Client: What is the target, and where does the binder sit?

Consultant: It is a BlaI/MecI/CopY family transcriptional regulator from Bacillota. The site spans two helical stretches and the loop between them, a surface rich in charged side chains.

Client: My binder is an antibody Fv.

Target: MGDAKLGLVETHFAEIIWAHEPIGSRELAEICSRELNWKRPTTYNVLRKLCEKGIFQNVKGVVSSVLSREEYYGMQGEEFVEEAFRGSLPAFIAAFTSRKQLSDKEIAEIMNIINGEKG

Starting design: VH: QITLKESGPTLVKPTQTLTLTCTVSGFSLTSNDVNWIRQPPGKALEWLGVIFSSGFKSYNAAFMSRLTITKDNSKNQVVLTMNNMDPVDTATYYCARADEESEMIVFGYWGQGTLVTVSS VL: DIQMTQSPSSLSASVGDRVTITCKASQDIDKYLAWYQQKPGKAPKLLIYDASKRHTGVPDRFSGSGYGTDFTFTISSLQPEDIATYFCQQDVLGGLTFGQGTKLEIK

Predicted structure:
Amino acid sequence: MGDAKLGLVETHFAEIIWAHEPIGSRELAEICSRELNWKRPTTYNVLRKLCEKGIFQNVKGVVSSVLSREEYYGMQGEEFVEEAFRGSLPAFIAAFTSRKQLSDKEIAEIMNIINGEKG
Amino acid sequence: QITLKESGPTLVKPTQTLTLTCTVSGFSLTSNDVNWIRQPPGKALEWLGVIFSSGFKSYNAAFMSRLTITKDNSKNQVVLTMNNMDPVDTATYYCARADEESEMIVFGYWGQGTLVTVSS
Amino acid sequence: DIQMTQSPSSLSASVGDRVTITCKASQDIDKYLAWYQQKPGKAPKLLIYDASKRHTGVPDRFSGSGYGTDFTFTISSLQPEDIATYFCQQDVLGGLTFGQGTKLEIK
Repeated sequence: MGDAKLGLVETHFAEIIWAHEPIGSRELAEICSRELNWKRPTTYNVLRKLCEKGIFQNVKGVVSSVLSREEYYGMQGEEFVEEAFRGSLPAFIAAFTSRKQLSDKEIAEIMNIINGEKG
Repeated sequence: QITLKESGPTLVKPTQTLTLTCTVSGFSLTSNDVNWIRQPPGKALEWLGVIFSSGFKSYNAAFMSRLTITKDNSKNQVVLTMNNMDPVDTATYYCARADEESEMIVFGYWGQGTLVTVSS
Repeated sequence: DIQMTQSPSSLSASVGDRVTITCKASQDIDKYLAWYQQKPGKAPKLLIYDASKRHTGVPDRFSGSGYGTDFTFTISSLQPEDIATYFCQQDVLGGLTFGQGTKLEIK
């Protein structure tokens, strides 16, 4: 689980994949050459590493996510709450709202999400 | 039987625009990339560019200002357009498909090529 | 751009001879080098990819080796039908580049 975390450069690469998936690995390498200035072997090696971490998959040269962007960042948020707030989401929300006032619209939206989860 | 065949004019005047069509058979343009490569007489091959199955394009920097590659998936056609032709652009023009066995881009499938002469 | 330099530019050998052609890349290209054969008036034919892997249907007298910047292509026993020009190719960064070719003739 801890091996699923991405460094800064790996995060930039992951964002490229999430924005273009499903994508051929050859096309992905071309985009990374332009956006990251990566040589093709670098792209393939990093892709292989992230596939081994279970974040992406490469099936016959077609790259797609195993974890969606939302799932990945959700897992990062869960880990942060576990580490900094002993797994207490109410404690995290209390700390967050002490610095930022939620609008009535935001409160209603959050309540809809919570009530849908129970449904 | 995978085949590619280039068609278009064999003589073009300086400053004119070259348009070549690559007609493919035995594979789908929705799942395969097509490249254009040229060879001036007696000289090395020059890669011009690629159109990916997605429609994304990449061009050799030396040609990108005057080169356009497009395709029609339903007609099995890939079109090369090169503006402002010059006598130094005289070459045999090939379309080619990459082989699937390697992460490396290698060309196992070539058209027969078409010689385009640029002269007054 | 990565420059590919072949040696020699031309070569004359007898049937049965071992022939060696080299290709030098201006930058490290790992294993990502290919060799092609081209006969006059014909499109190139892929022989070797990933430095050493023979493409399907290529006779085993053709072989390749190398890594990084220095690559070697070998014909173990030259045949009359091997008269051609031979090119190397890389694709490591951006577009593709080809060597200038080695013209092989039979004595």

Consultant: All structures and outcomes here are computed predictions, unconfirmed by experiment. H: and L: mark the binder's heavy and light chains, each numbered sequentially, while target residues have no prefix. Each variant is compared with the reference, the best design so far.

Client: Is it true, as my colleague thinks, that H:Ala98 to Ile binds more poorly than the reference?

Consultant: Yes, that is the prediction. This CDR-H3 alanine only grazes Arg26, and the isoleucine variant cannot be placed reliably on the target. There may be too little room for a larger, branched side chain.

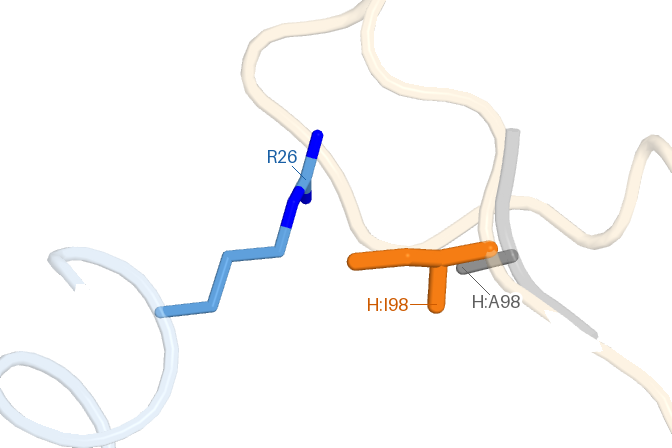
H:Ala98 to Ile beside Arg26, with the old side chain gray, the new one orange and the target blue. In every panel, a dashed line is a polar contact in that particular model; a bond that most other predictions lack is treated as absent in the text.

Client: Would L:Val92 to Phe help or hurt the interaction?

Consultant: It is predicted to hurt. In CDR-L3, valine rests against Lys39 and Pro41 while its backbone hydrogen-bonds to that of Arg40. The variant's pose is uncertain, but a bulky ring could push those backbones apart.

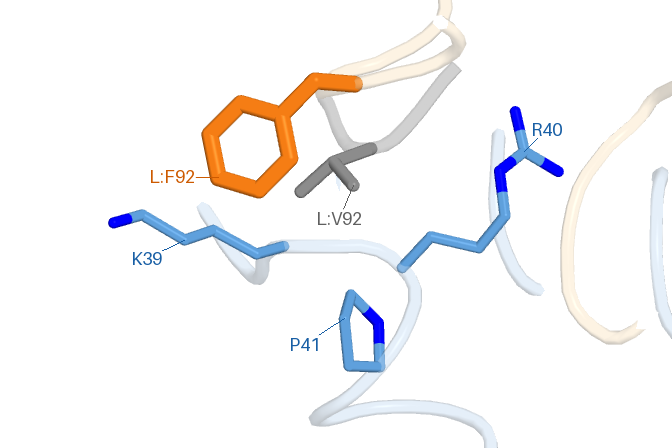
L:Val92 to Phe, with Lys39, Arg40 and Pro41.

Client: What is the impact of H:Glu103 to Trp on binding strength?

Consultant: Predicted strength decreases. This CDR-H3 glutamate lies against Tyr44 and makes a backbone hydrogen bond to it. Tryptophan yields no dependable pose, so either its bulk or the lost charge could be responsible.

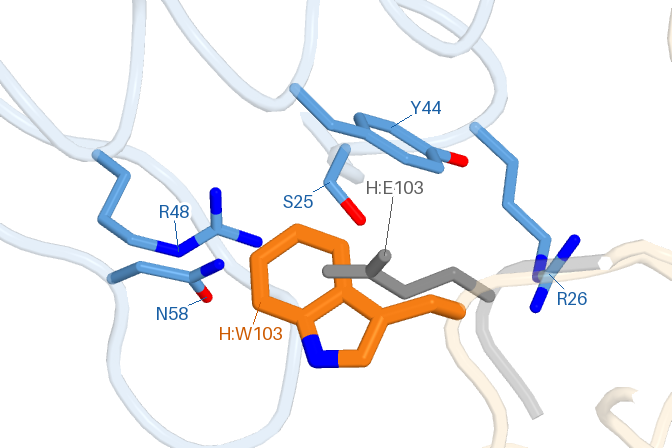
H:Glu103 to Trp among target residues including Arg26, Tyr44 and Arg48.

Client: Verdict on H:Tyr59 to Gly?

Consultant: About neutral in the prediction, so the reference stays. The CDR-H2 tyrosine just brushes Arg34, and glycine makes no consistent contact. The ring apparently contributes little.

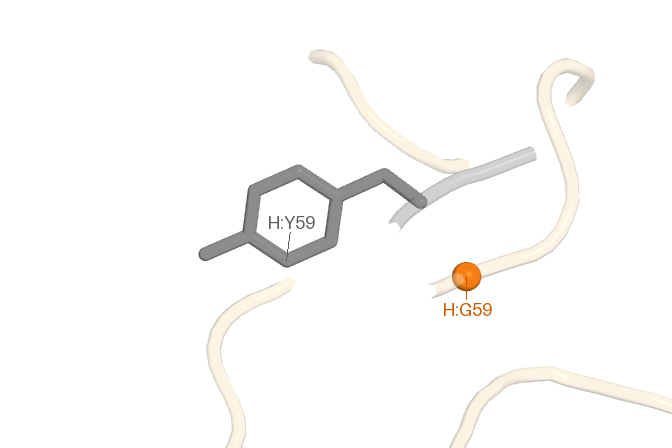
H:Tyr59 to Gly, with no target residue near enough to draw.

Client: My colleague thinks L:Asp30 to Ile weakens binding. Is that so?

Consultant: Yes, as modelled. The CDR-L1 aspartate has only a glancing contact with Pro41, and the variant's placement is unclear. So slight a contact does not explain the loss.

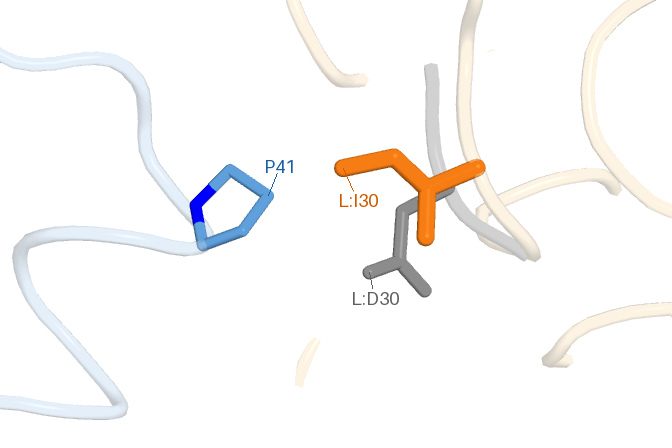
L:Asp30 to Ile beside Pro41.

Client: Would H:Glu103 to Phe help or hurt?

Consultant: Hurt, the prediction says. No reliable pose shows whether the Tyr44 contacts survive. Together with tryptophan, this suggests that a neighbouring target tyrosine is not reason enough to swap an acid for an aromatic ring.

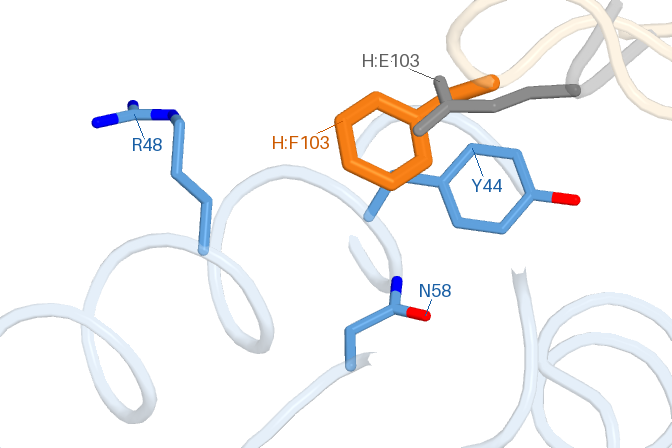
H:Glu103 to Phe, with Tyr44, Arg48 and Asn58.

Client: How does L:Asp91 to Lys affect binding strength?

Consultant: Computed strength falls. This CDR-L3 aspartate forms a salt bridge with Arg40. The variant's geometry is unresolved, but lysine would put one positive charge against another, probably turning attraction into repulsion.

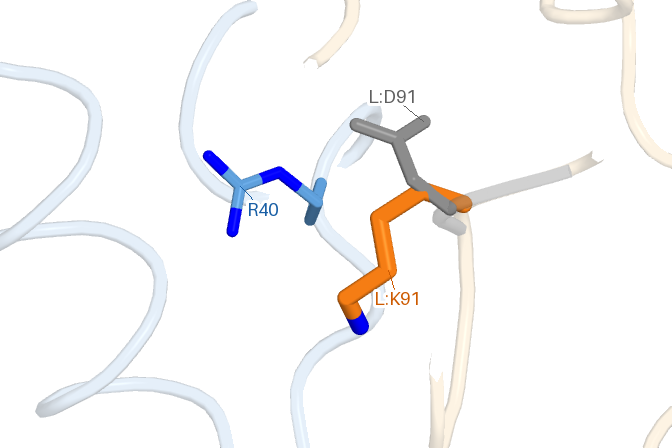
L:Asp91 to Lys near Arg40, with the variant laid onto the earlier design's pose.

Client: Verdict on H:Phe56 to Tyr?

Consultant: Predicted to be beneficial, and it becomes the reference. In CDR-H2, phenylalanine sits against Glu27, Ile31 and Arg34; tyrosine keeps the first two contacts. Its hydroxyl may suit these polar surroundings, though no new hydrogen bond accounts for the gain.

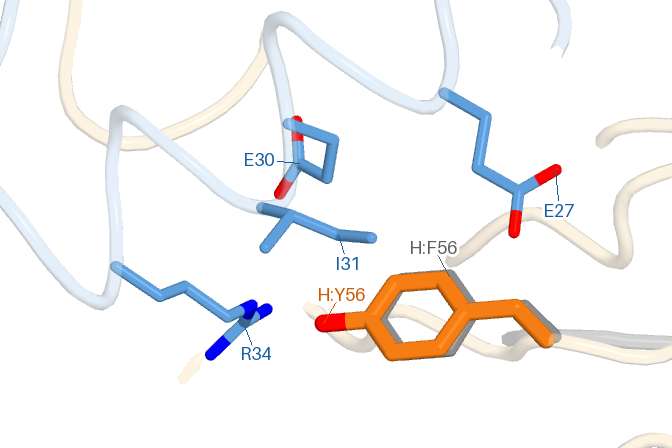
H:Phe56 to Tyr, with Glu27, Glu30, Ile31 and Arg34.

Client: Does L:Gly94 to Pro bind more poorly than this reference, as my colleague expects?

Consultant: Yes, far more poorly in the prediction. The CDR-L3 glycine scarcely meets Ser33, and the proline variant has no trustworthy pose. Proline restricts the backbone, which may distort the loop carrying L:Asp91 and L:Val92.

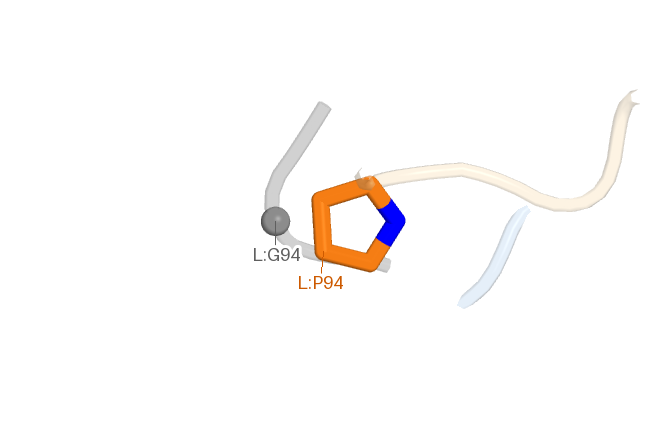
L:Gly94 to Pro, with no target residue within drawing range.

Client: Would H:Ser58 to Gly together with L:Asp28 to Tyr help or hurt?

Consultant: They are predicted to hurt greatly. The CDR-H2 serine hydrogen-bonds to Glu30 and Arg34, while the CDR-L1 aspartate makes a backbone hydrogen bond to Lys39. The variant cannot be positioned with confidence. Losing the serine hydroxyl is a plausible cause, but the mutations cannot be judged separately.

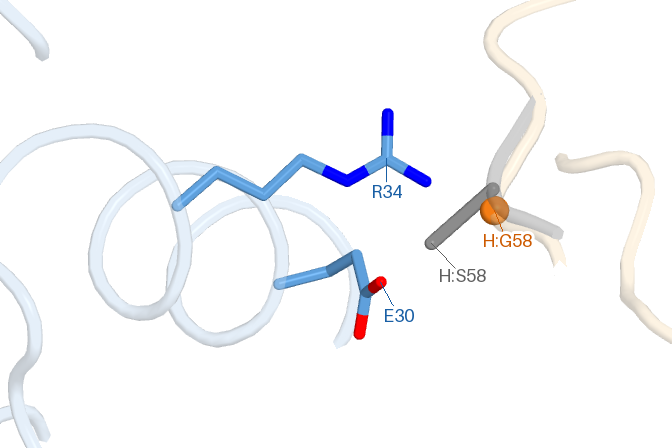
H:Ser58 to Gly, with Glu30 and Arg34.

Client: Identify the impact of H:Tyr59 to Lys on binding strength.

Consultant: Modelled strength decreases. In the current reference, tyrosine makes a backbone hydrogen bond to Arg34, and lysine retains it, so the contacts leave the drop unexplained. Since glycine is tolerated in the starting design, added positive charge near Arg34 is a likelier cause than the missing ring.

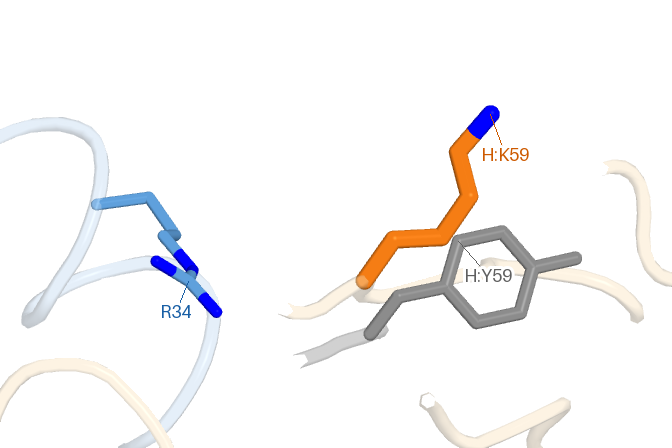
H:Tyr59 to Lys beside Arg34.

Client: Verdict on H:Glu103 to Met?

Consultant: Detrimental, as computed. In this reference, glutamate also forms a salt bridge with Arg48. Methionine nestles against Pro41 and Tyr44 but lacks that bridge and the backbone bond to Tyr44. Elsewhere, Arg34 trades its hydrogen bonds with H:Ser58 and H:Tyr59 for one with H:Tyr56. With Trp, Phe and Met all faring worse, this position seems to prefer an acid to a hydrophobic group.

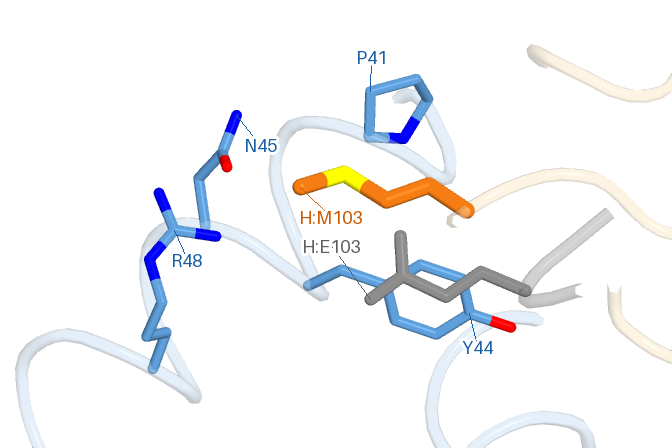
H:Glu103 to Met, with Pro41, Tyr44, Asn45 and Arg48.

Client: My colleague suspects that L:Val92 to Ala with L:Leu93 to Tyr weakens binding. Do you agree?

Consultant: Yes, weaker binding is predicted. Alanine keeps the backbone bond to Arg40 but gives up valine's packing against Lys39 and Pro41. Tyrosine keeps leucine's Lys39 contact, reaches Trp38 and hydrogen-bonds to Asn37. Meanwhile H:Ile105 loses its packing with Arg40, and Arg34 again switches to H:Tyr56. The new contacts apparently fail to repay the losses, though neither mutation can take the blame alone.

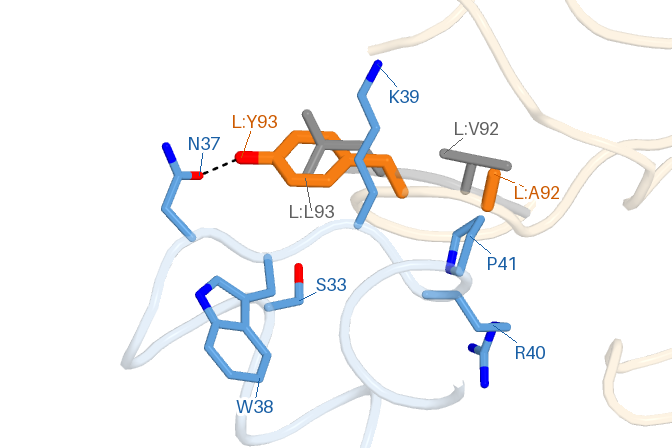
L:Val92 to Ala and L:Leu93 to Tyr, with Ser33 and Asn37 through Pro41.

Client: Would H:Tyr56 to Phe plus H:Ser58 to Tyr help or hurt?

Consultant: Hurt badly, by the prediction. The first undoes the earlier favorable mutation beside Glu27 and Ile31. The second puts a large ring where serine bonds to Glu30 and Arg34. Crowding there may compound the reversal, but no credible pose confirms it.

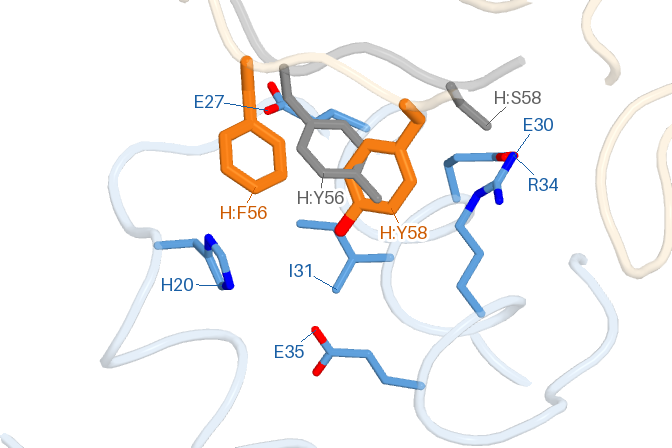
H:Tyr56 to Phe and H:Ser58 to Tyr among target residues including Glu27, Glu30, Ile31 and Arg34.

Client: What do H:Asp33 to Glu and H:Ile105 to Thr together do to binding strength?

Consultant: Predicted strength increases, and both enter the reference. The CDR-H1 aspartate has no stable target contact, whereas glutamate, one carbon longer, forms a salt bridge with Arg26. In CDR-H3, threonine only skims Arg26 and Arg40, which isoleucine presses against. Elsewhere, H:Glu103 and L:Tyr32 gain contacts with Arg40 and L:Leu93 with Ser33, while H:Tyr59 loses its bond to Arg34. The new bridge is an attractive explanation, but neither mutation is tested alone.

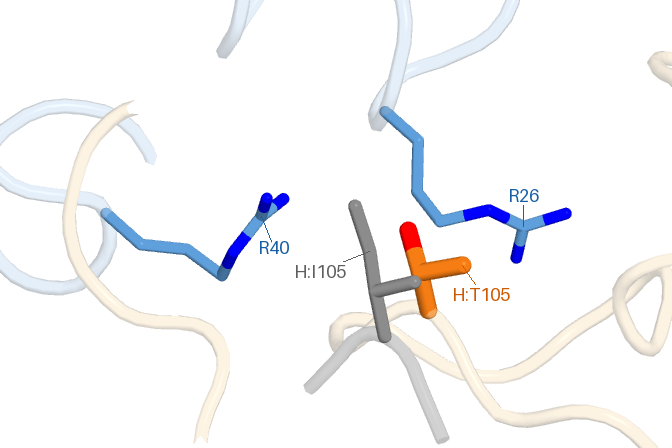
H:Ile105 to Thr, with Arg26 and Arg40.

Client: Verdict on L:Gly94 to Lys?

Consultant: Beneficial in the prediction, so it joins the reference. Glycine's faint contacts with Glu30 and Ser33 give way to a backbone hydrogen bond with Ser33. L:Tyr32 gains packing against Tyr44 and L:Asp91 against Arg40, although H:Glu103 loses its Arg48 bridge. Lysine may settle the loop into a shape that proline cannot adopt; it forms no salt bridge itself.

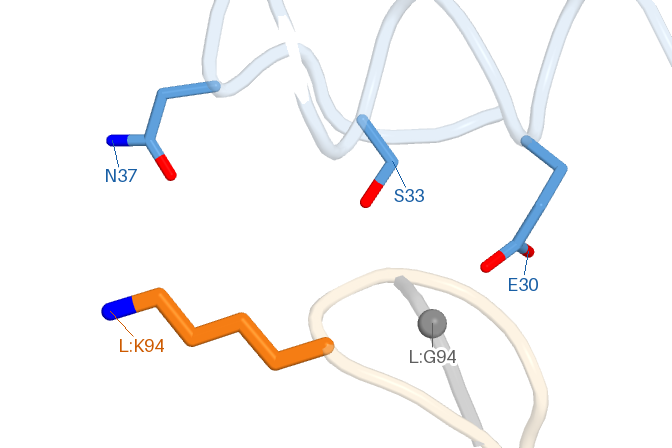
L:Gly94 to Lys, with Glu30, Ser33 and Asn37.

Client: Is my colleague correct that H:Met104 to Glu binds more poorly than the reference?

Consultant: Yes, according to the prediction. This CDR-H3 methionine lightly brushes Arg26 and Arg40. Glutamate adds marginal contacts with Pro41 and Tyr44 but bridges to neither arginine. L:Gln27 loses its hydrogen bond to Lys39, and L:Tyr32 its packing with Arg40 and Tyr44. An unpaired charge may unsettle the neighbouring light chain contacts.

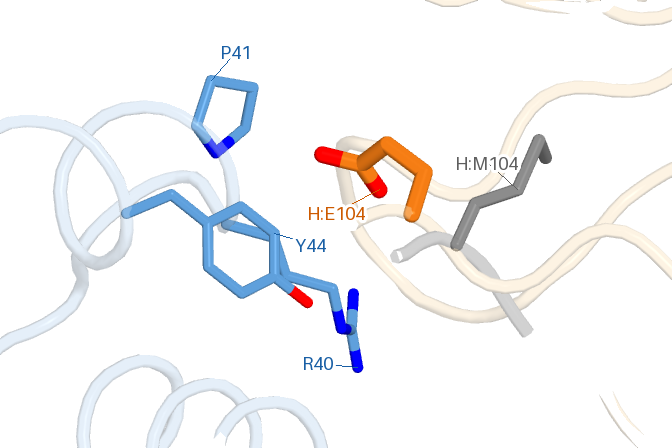
H:Met104 to Glu, with Arg40, Pro41 and Tyr44.

Client: Which design is best overall?

Consultant: The one carrying H:Phe56 to Tyr, H:Asp33 to Glu, H:Ile105 to Thr and L:Gly94 to Lys. It is predicted to bind far better than the start, with moderate confidence in its modelled interface.

Final design: VH: QITLKESGPTLVKPTQTLTLTCTVSGFSLTSNEVNWIRQPPGKALEWLGVIFSSGYKSYNAAFMSRLTITKDNSKNQVVLTMNNMDPVDTATYYCARADEESEMTVFGYWGQGTLVTVSS VL: DIQMTQSPSSLSASVGDRVTITCKASQDIDKYLAWYQQKPGKAPKLLIYDASKRHTGVPDRFSGSGYGTDFTFTISSLQPEDIATYFCQQDVLKGLTFGQGTKLEIK

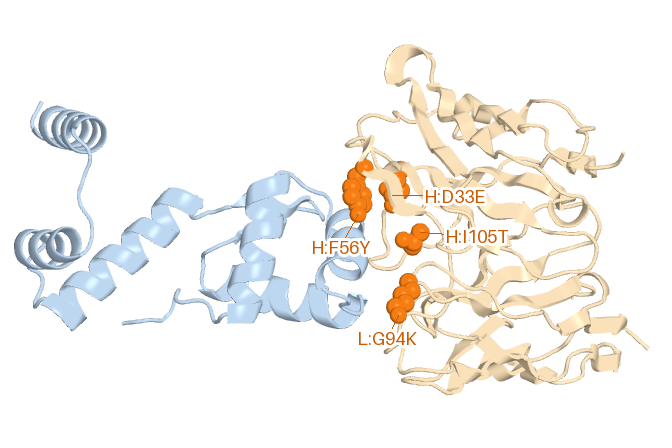
The final complex, with the target pale blue, the binder pale orange and side chains that differ from the start as orange spheres.

Client: What does this target want from a binder?

Consultant: The predictions favor acids that can reach its arginines: L:Asp91 for Arg40 and, alongside H:Thr105, H:Glu33 for Arg26. Along the helix bearing Glu27, Glu30 and Arg34, the interface rests on aromatic rings at H:Phe52 and H:Tyr56 and a small hydroxyl side chain at H:Ser58. From Lys39 to Tyr44, it relies on compact L:Val92, the ring of L:Tyr32 and glutamate at H:103. Lysine is preferred at L:94, beside Ser33.

They disfavor extra bulk at H:98 and L:92, hydrophobic replacements at H:103 and L:30, lysine at L:91 or H:59, glutamate at H:104 and especially proline at L:94. Replacing H:Ser58 also looks risky, although that evidence comes only from paired mutations.